# Editing a minibinder against a lipoyl-binding domain

The target was a lipoyl-binding domain-containing protein from Chloroflexota, possibly just one domain of it. Its binding site spanned strands and neighbouring loops, mixing nonpolar side chains with acidic ones.

Target sequence: MALIEVKMPKYGMTMTHGIIAKWHVSEGDHIEKGQPLLTIETEKVSTDLEAPASGTVVELTFAQDDEAEVGAVIAYIEES

Starting binder, 85 residues: DAIERQMPAAVNWILRQGPNGNRYASAAFKGFYLYLRRQLAEAERELAEGRISEEEYERRRAEVERHMASLHARFKGLFRRLRAR

In silico complex, binder last:
């Protein structure tokens, strides 16, 4: 059993943060690797971040519409 | 019980940290979560090896579940407070 940290990715060299435009999952949900987790919005792009592993969503640490710095943990997944 | 004291103490300490609060909260959540999962895994192993009764296993499982619920509740509040800064 592994606890996977999902972090706000860096989409460009000058990016310092992103907005969580929408969560596509809820805590307790089972997810598959590659499944969209959330939509991230920056000044230049809006794109989905996909689940890096299959498992259970343990905790979402930021809410919809929150701003998260690059590298901040935004979700935990318990890999199955 | 030590974990019952450690969780609120960690939350209070994290709230006093400046811009690193989210990183500390994330690390603490992971540490408590993994500790609790290990306690459950150990109880499961001991049951399978015949070293504890089903009754003792259920007692340990129930305790882990109580602590898990406390962990999620406390850290949901902590993450919310850190976002409000």

All structures and effects described here came from prediction rather than measurement, and real binding may differ.

The binder began with two helices against the site. Helix 2 faced target residues including M1, L3, E5, V58, Y76 and E78, while helix 3 reached E27, V58, E59, T61, F62 and D66. Each step edited the template, meaning the best design so far, and was compared with it. Edits always refer to the binder.

## Step 1: F75M

Here F75M held predicted binding about steady. On helix 3, phenylalanine only grazed target E59, and the flexible methionine did likewise, suggesting that the ring contributed little. Binder L34 lost contact with target M1 at no evident cost. The template was unchanged.

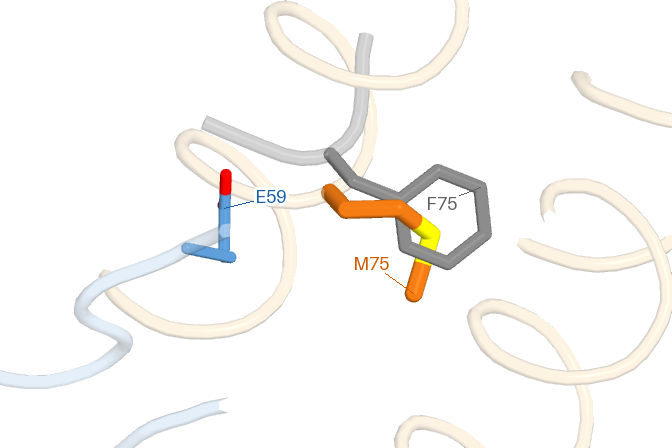
F75M beside target E59, with the old side chain gray, the new one orange and target residues blue. Throughout, dashed lines are the polar contacts of just the one model drawn; the text counts only contacts that most of the models share.

## Step 2: N22G/R37M

Modelling N22G/R37M against the target placed it roughly level with the template. On helix 2, glycine gave up asparagine's faint contacts with target F62, A72 and V73. M37 still lay against target M1 but could not keep arginine's salt bridge to target E78, and binder L34 again left M1. That bridge seemed dispensable, at least in this combination. Neither edit was kept.

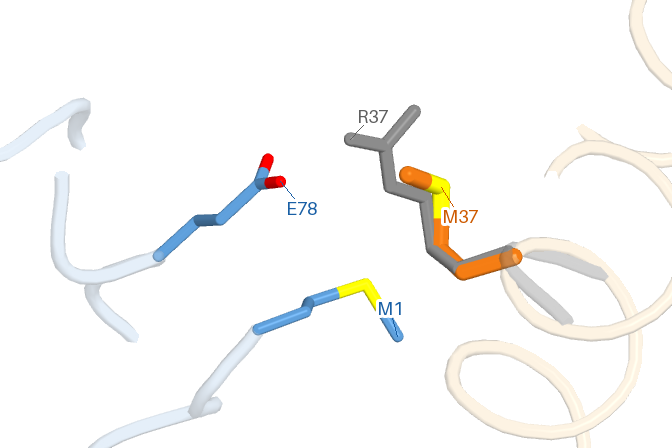
R37M with target M1 and E78.

## Step 3: K30E/K76E

Within the binder, K30E/K76E greatly decreased predicted affinity. K30 on helix 2 had rested against target L3 and paired with E5, while K76 on helix 3 had bridged to target E27 and E59. The variant could not be placed reliably. Glutamates facing these acidic residues would probably be repelled, though the step did not separate the two reversals. Both were discarded.

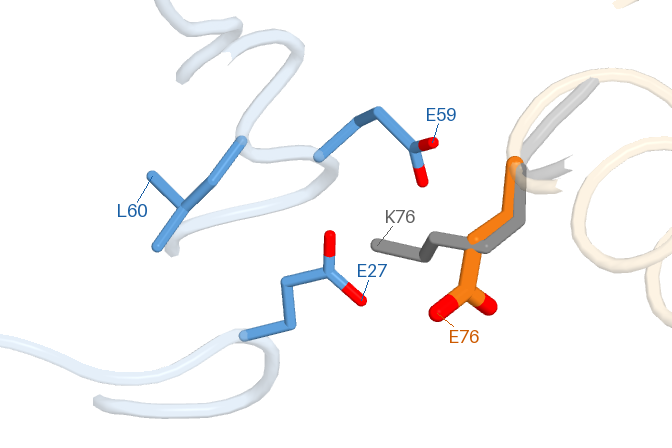
K76E laid onto the earlier design's pose, near target E27, E59 and L60.

## Step 4: F79G/R83Y

With F79G/R83Y, the binder was predicted to underperform the template. On helix 3, F79 had covered target T61. R83 had hydrogen-bonded to that residue's backbone, leaned on target F62 and formed a salt bridge with D66. The new binding position was uncertain. Glycine removes a packing surface and can loosen a helix, while tyrosine lacks the positive charge, so either could have contributed. The template stayed.

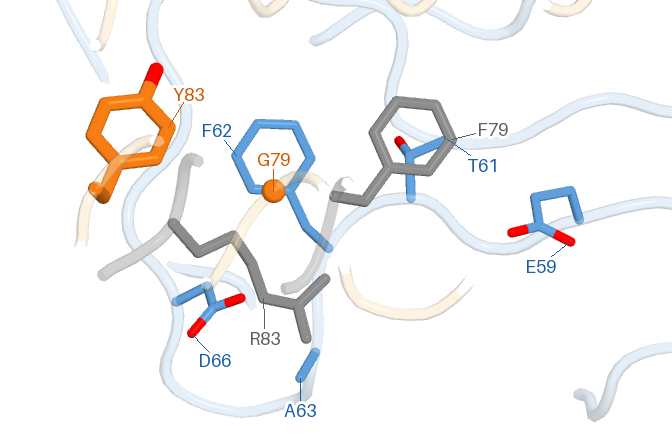
R83Y and F79G laid onto the earlier design's pose, with target E59, T61, F62, A63 and D66.

## Step 5: F29L/R37E

The binder bearing F29L/R37E was expected to stick far worse than the template, and was dropped. F29 on helix 2 had nestled against target V58, E59 and Y76, a patch that the smaller leucine might cover poorly. Glutamate at 37 could also repel target E78, a harsher change than the neutral methionine of step 2. With no dependable arrangement of the complex, both explanations remained inferences.

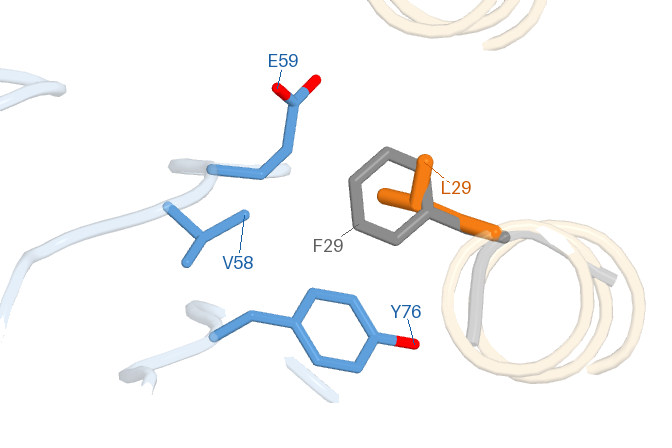
F29L laid onto the earlier design's pose, with target V58, E59 and Y76.

## Step 6: N22E/R83F

In the N22E/R83F variant, the computed interaction was greatly weakened, and no convincing binding geometry emerged. Phenylalanine could reproduce neither R83's salt bridge to target D66 nor its hydrogen bond to the T61 backbone. Glutamate at 22, previously a marginal contact near target F62, added negative charge facing an already acidic site. Either might have mattered, and neither was retained.

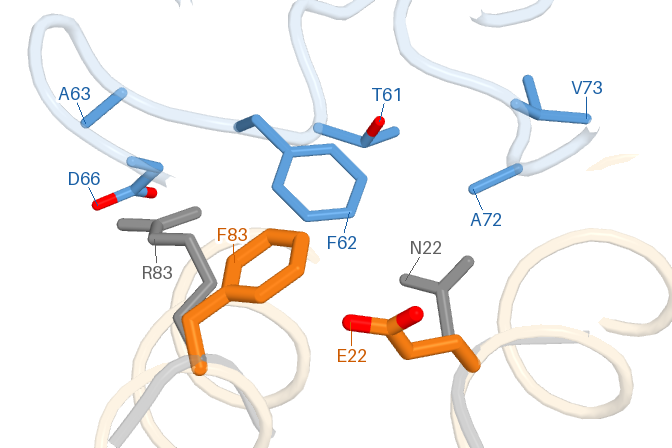
R83F and N22E laid onto the earlier design's pose, with target T61, F62, A63, D66, A72 and V73.

## Step 7: N22R

Here N22R raised predicted binding by a large margin. Asparagine had only brushed target F62, A72 and V73, whereas arginine settled against F62 and hydrogen-bonded to the backbone of target T61. Its length apparently let helix 2 engage this loop, and its broad, positively charged tip suits both aromatic rings and backbone oxygens. This variant became the template.

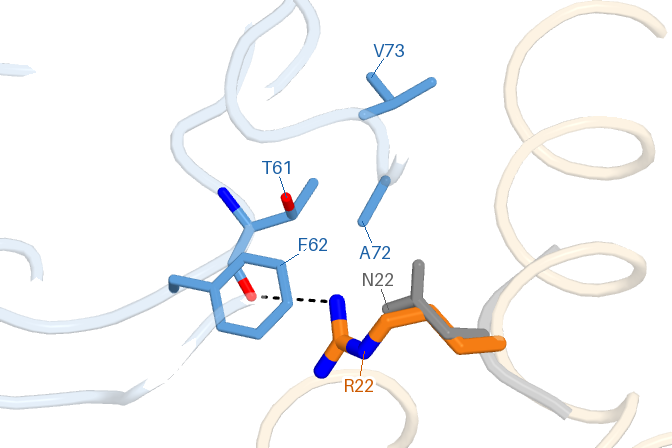
N22R with target T61, F62, A72 and V73.

## Step 8: F29W

Modelling F29W placed it below the template. Tryptophan met the same target residues as phenylalanine, V58, E59 and Y76, but binder H72 lost its packing against V58. The larger ring may have crowded the place where both helices met the target. Phenylalanine was retained.

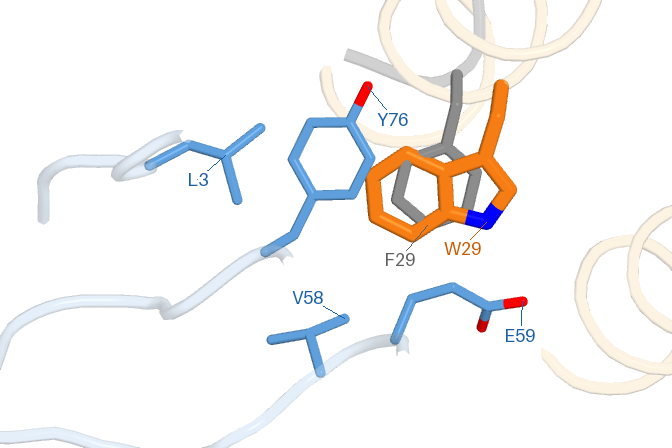
F29W with target L3, V58, E59 and Y76.

## Step 9: G21A/F79W

Within the binder, G21A/F79W greatly increased predicted affinity. W79 kept phenylalanine's contact with target T61, extended across E59 and hydrogen-bonded to it, which tryptophan's ring NH makes possible. Position 21 had no lasting target contact before or after, although alanine may have steadied helix 2. The new contacts pointed to W79, but its share was not isolated. Both edits entered the template alongside R22.

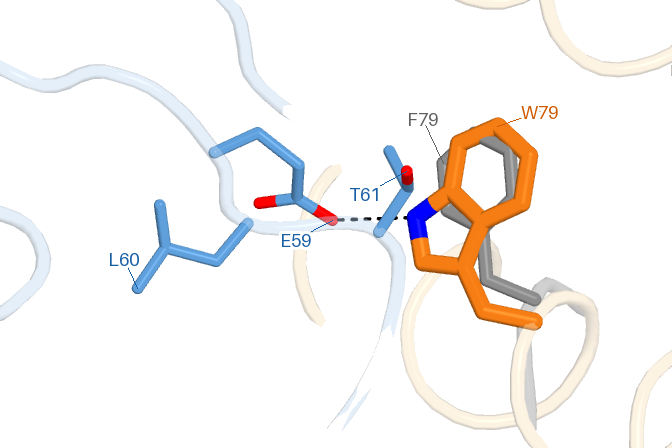
F79W with target E59, L60 and T61.

## Step 10: E55R/R74L

With E55R/R74L, the binder was predicted to perform much like the template. Neither helix 3 position made sustained contact with the target before or after. Their distance from the interface probably explains why reversing one charge and removing another mattered so little. The edits were not carried forward.

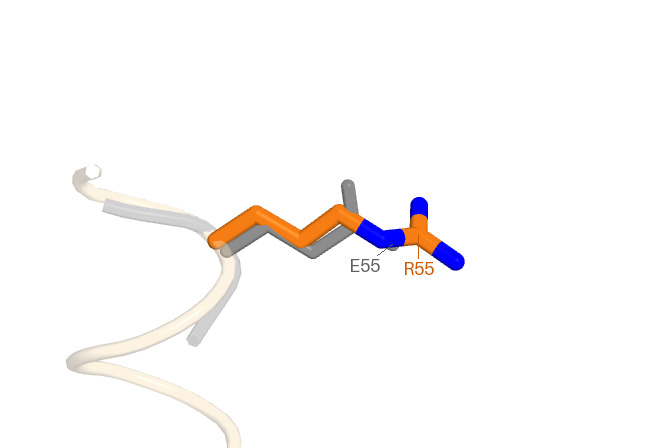
E55R, with no target residue close enough to be drawn.

## Step 11: Y33L/H72V

The binder bearing Y33L/H72V was expected to hold the target far less well than the template. Y33 on helix 2 had lain against target L3 and V58 and hydrogen-bonded to E78. H72 on helix 3 had also touched V58 while hydrogen-bonding to target E59. Leucine and valine offer less surface and no side-chain hydrogen bonds, plausibly explaining why the placement became doubtful. Their separate costs were unknown, and both were rejected.

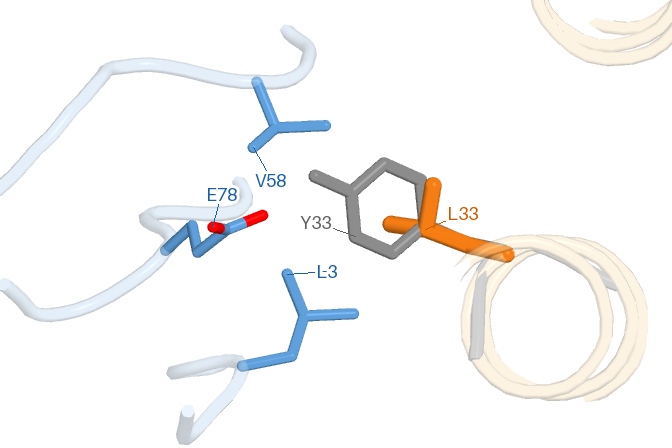
Y33L laid onto the earlier design's pose, with target L3, V58 and E78.

## Step 12: K30A/S53G

In the K30A/S53G variant, the computed interaction was essentially preserved. Alanine lost lysine's salt bridge to target E5 and only skimmed target L3 and Y76, but binder L34 gained contact with L3, perhaps compensating. Position 53, in a binder loop, stayed clear of the target. The template was unchanged.

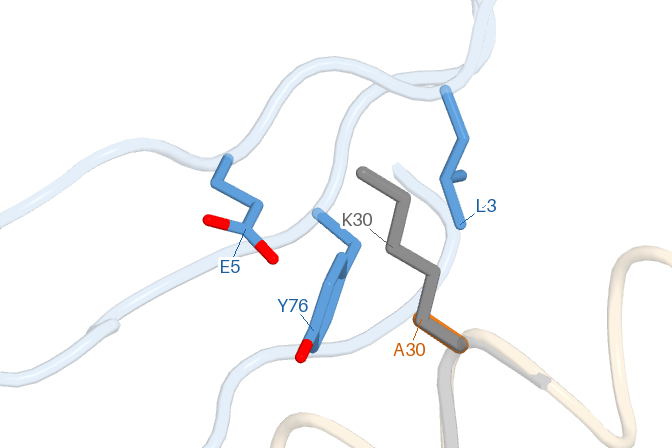
K30A, from the K30A/S53G variant, with target L3, E5 and Y76.

## Step 13: K30A

Here K30A alone left predicted binding about the same. Again the bridge to target E5 disappeared and binder L34 met target L3, so S53G had not been masking a loss. This suggested that step 3 reflected repulsion or the change at 76, rather than simply the missing K30 bridge. The template kept its lysine.

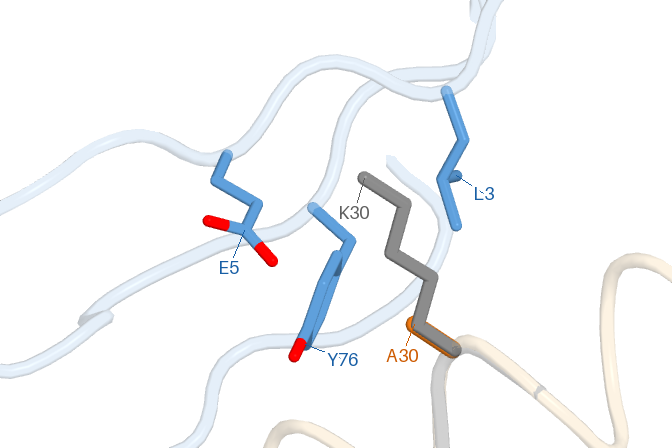
K30A alone, with target L3, E5 and Y76.

## Step 14: F29I/W79H

Modelling F29I/W79H placed it far below the template, with no trustworthy bound arrangement. Branched isoleucine probably could not mimic F29's flat ring against target V58, E59 and Y76. Histidine can donate a hydrogen bond, but may have been too small to span target E59 and T61 as W79 had. The loss could not be divided between the edits, and neither was kept.

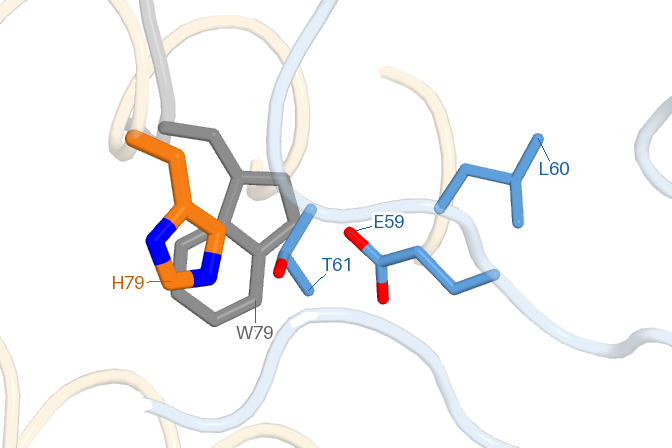
W79H with target E59, L60 and T61.

## Step 15: H72N/R83S

Within the binder, H72N/R83S sharply decreased predicted affinity and left the binding position unresolved. Asparagine is polar but lacks the ring with which H72 met target V58 while bonding to E59. Serine has neither the reach nor the charge that R83 brought to target F62 and D66. Every replacement of R83 had accompanied a loss, though always alongside another edit. The template stayed.

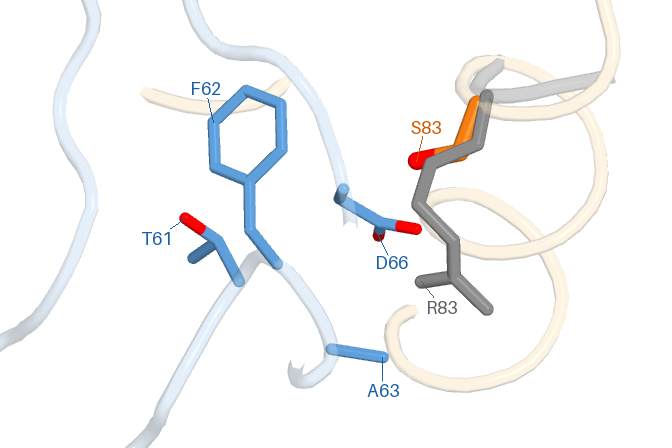
R83S laid onto the earlier design's pose, with target T61, F62, A63 and D66.

## Step 16: R22A

With R22A, the binder was predicted to underperform the template. In this template R22 still rested against target F62, though without the backbone hydrogen bond of step 7, and alanine made no stable contact.

Other contacts shifted too. Binder S26 left target V73 and traded its backbone hydrogen bond to Y76 for other hydrogen bonds with target E5 and Y76. Binder F29 gained target L3, while binder R83 lost its packing against target D66. Arginine's reach therefore seemed to help position the wider interface, and it was retained.

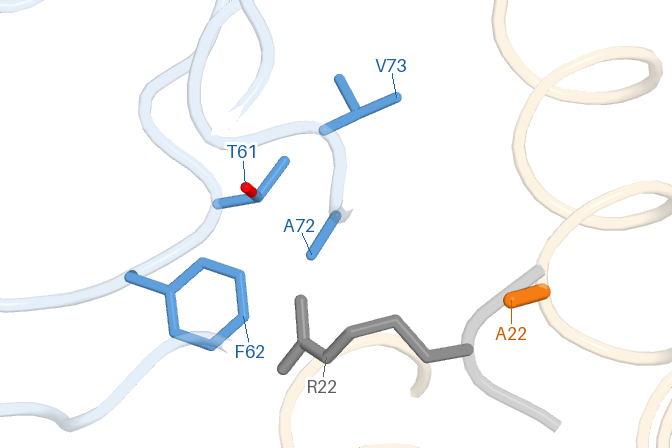
R22A with target T61, F62, A72 and V73.

## The resulting design

The best design was the step 9 template, carrying G21A/N22R/F79W. It was predicted to bind far better than the start, with a confidently modelled interface.

Final sequence: DAIERQMPAAVNWILRQGPNARRYASAAFKGFYLYLRRQLAEAERELAEGRISEEEYERRRAEVERHMASLHARFKGLWRRLRAR

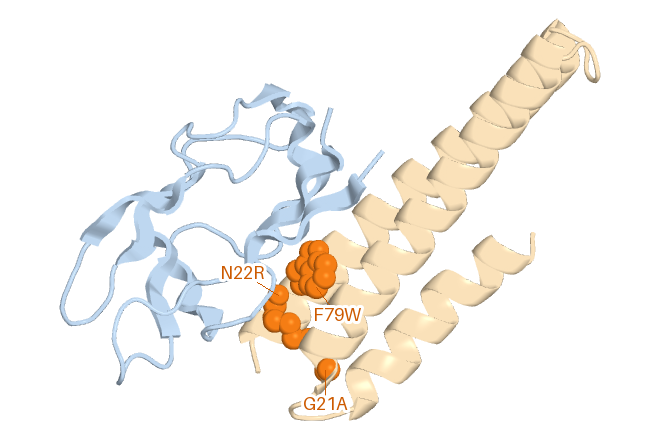
The whole final complex, with the target pale blue, the binder pale orange and side chains that differ from the start as orange spheres.

## What this target wants from a binder

On helix 2, the predictions favored a long arginine at 22 against target F62, and phenylalanine at 29 over target V58, E59 and Y76. Single edits supported both choices: asparagine and alanine did worse at 22, as did tryptophan at 29.

Evidence from paired edits favored rings that also donate hydrogen bonds: binder Y33 toward target E78, and binder H72 and W79 toward target E59. It likewise favored positive charge at binder 76, facing target E27 and E59, and at binder 83, facing target D66.

Some salt bridges appeared optional, since binder 30 tolerated alanine and, in a paired edit, 37 tolerated methionine. The edits tried at 53, 55, 74 and 75 made little difference. The predictions argued against placing glutamates opposite this acidic site, shrinking the interface rings, or enlarging the ring at 29.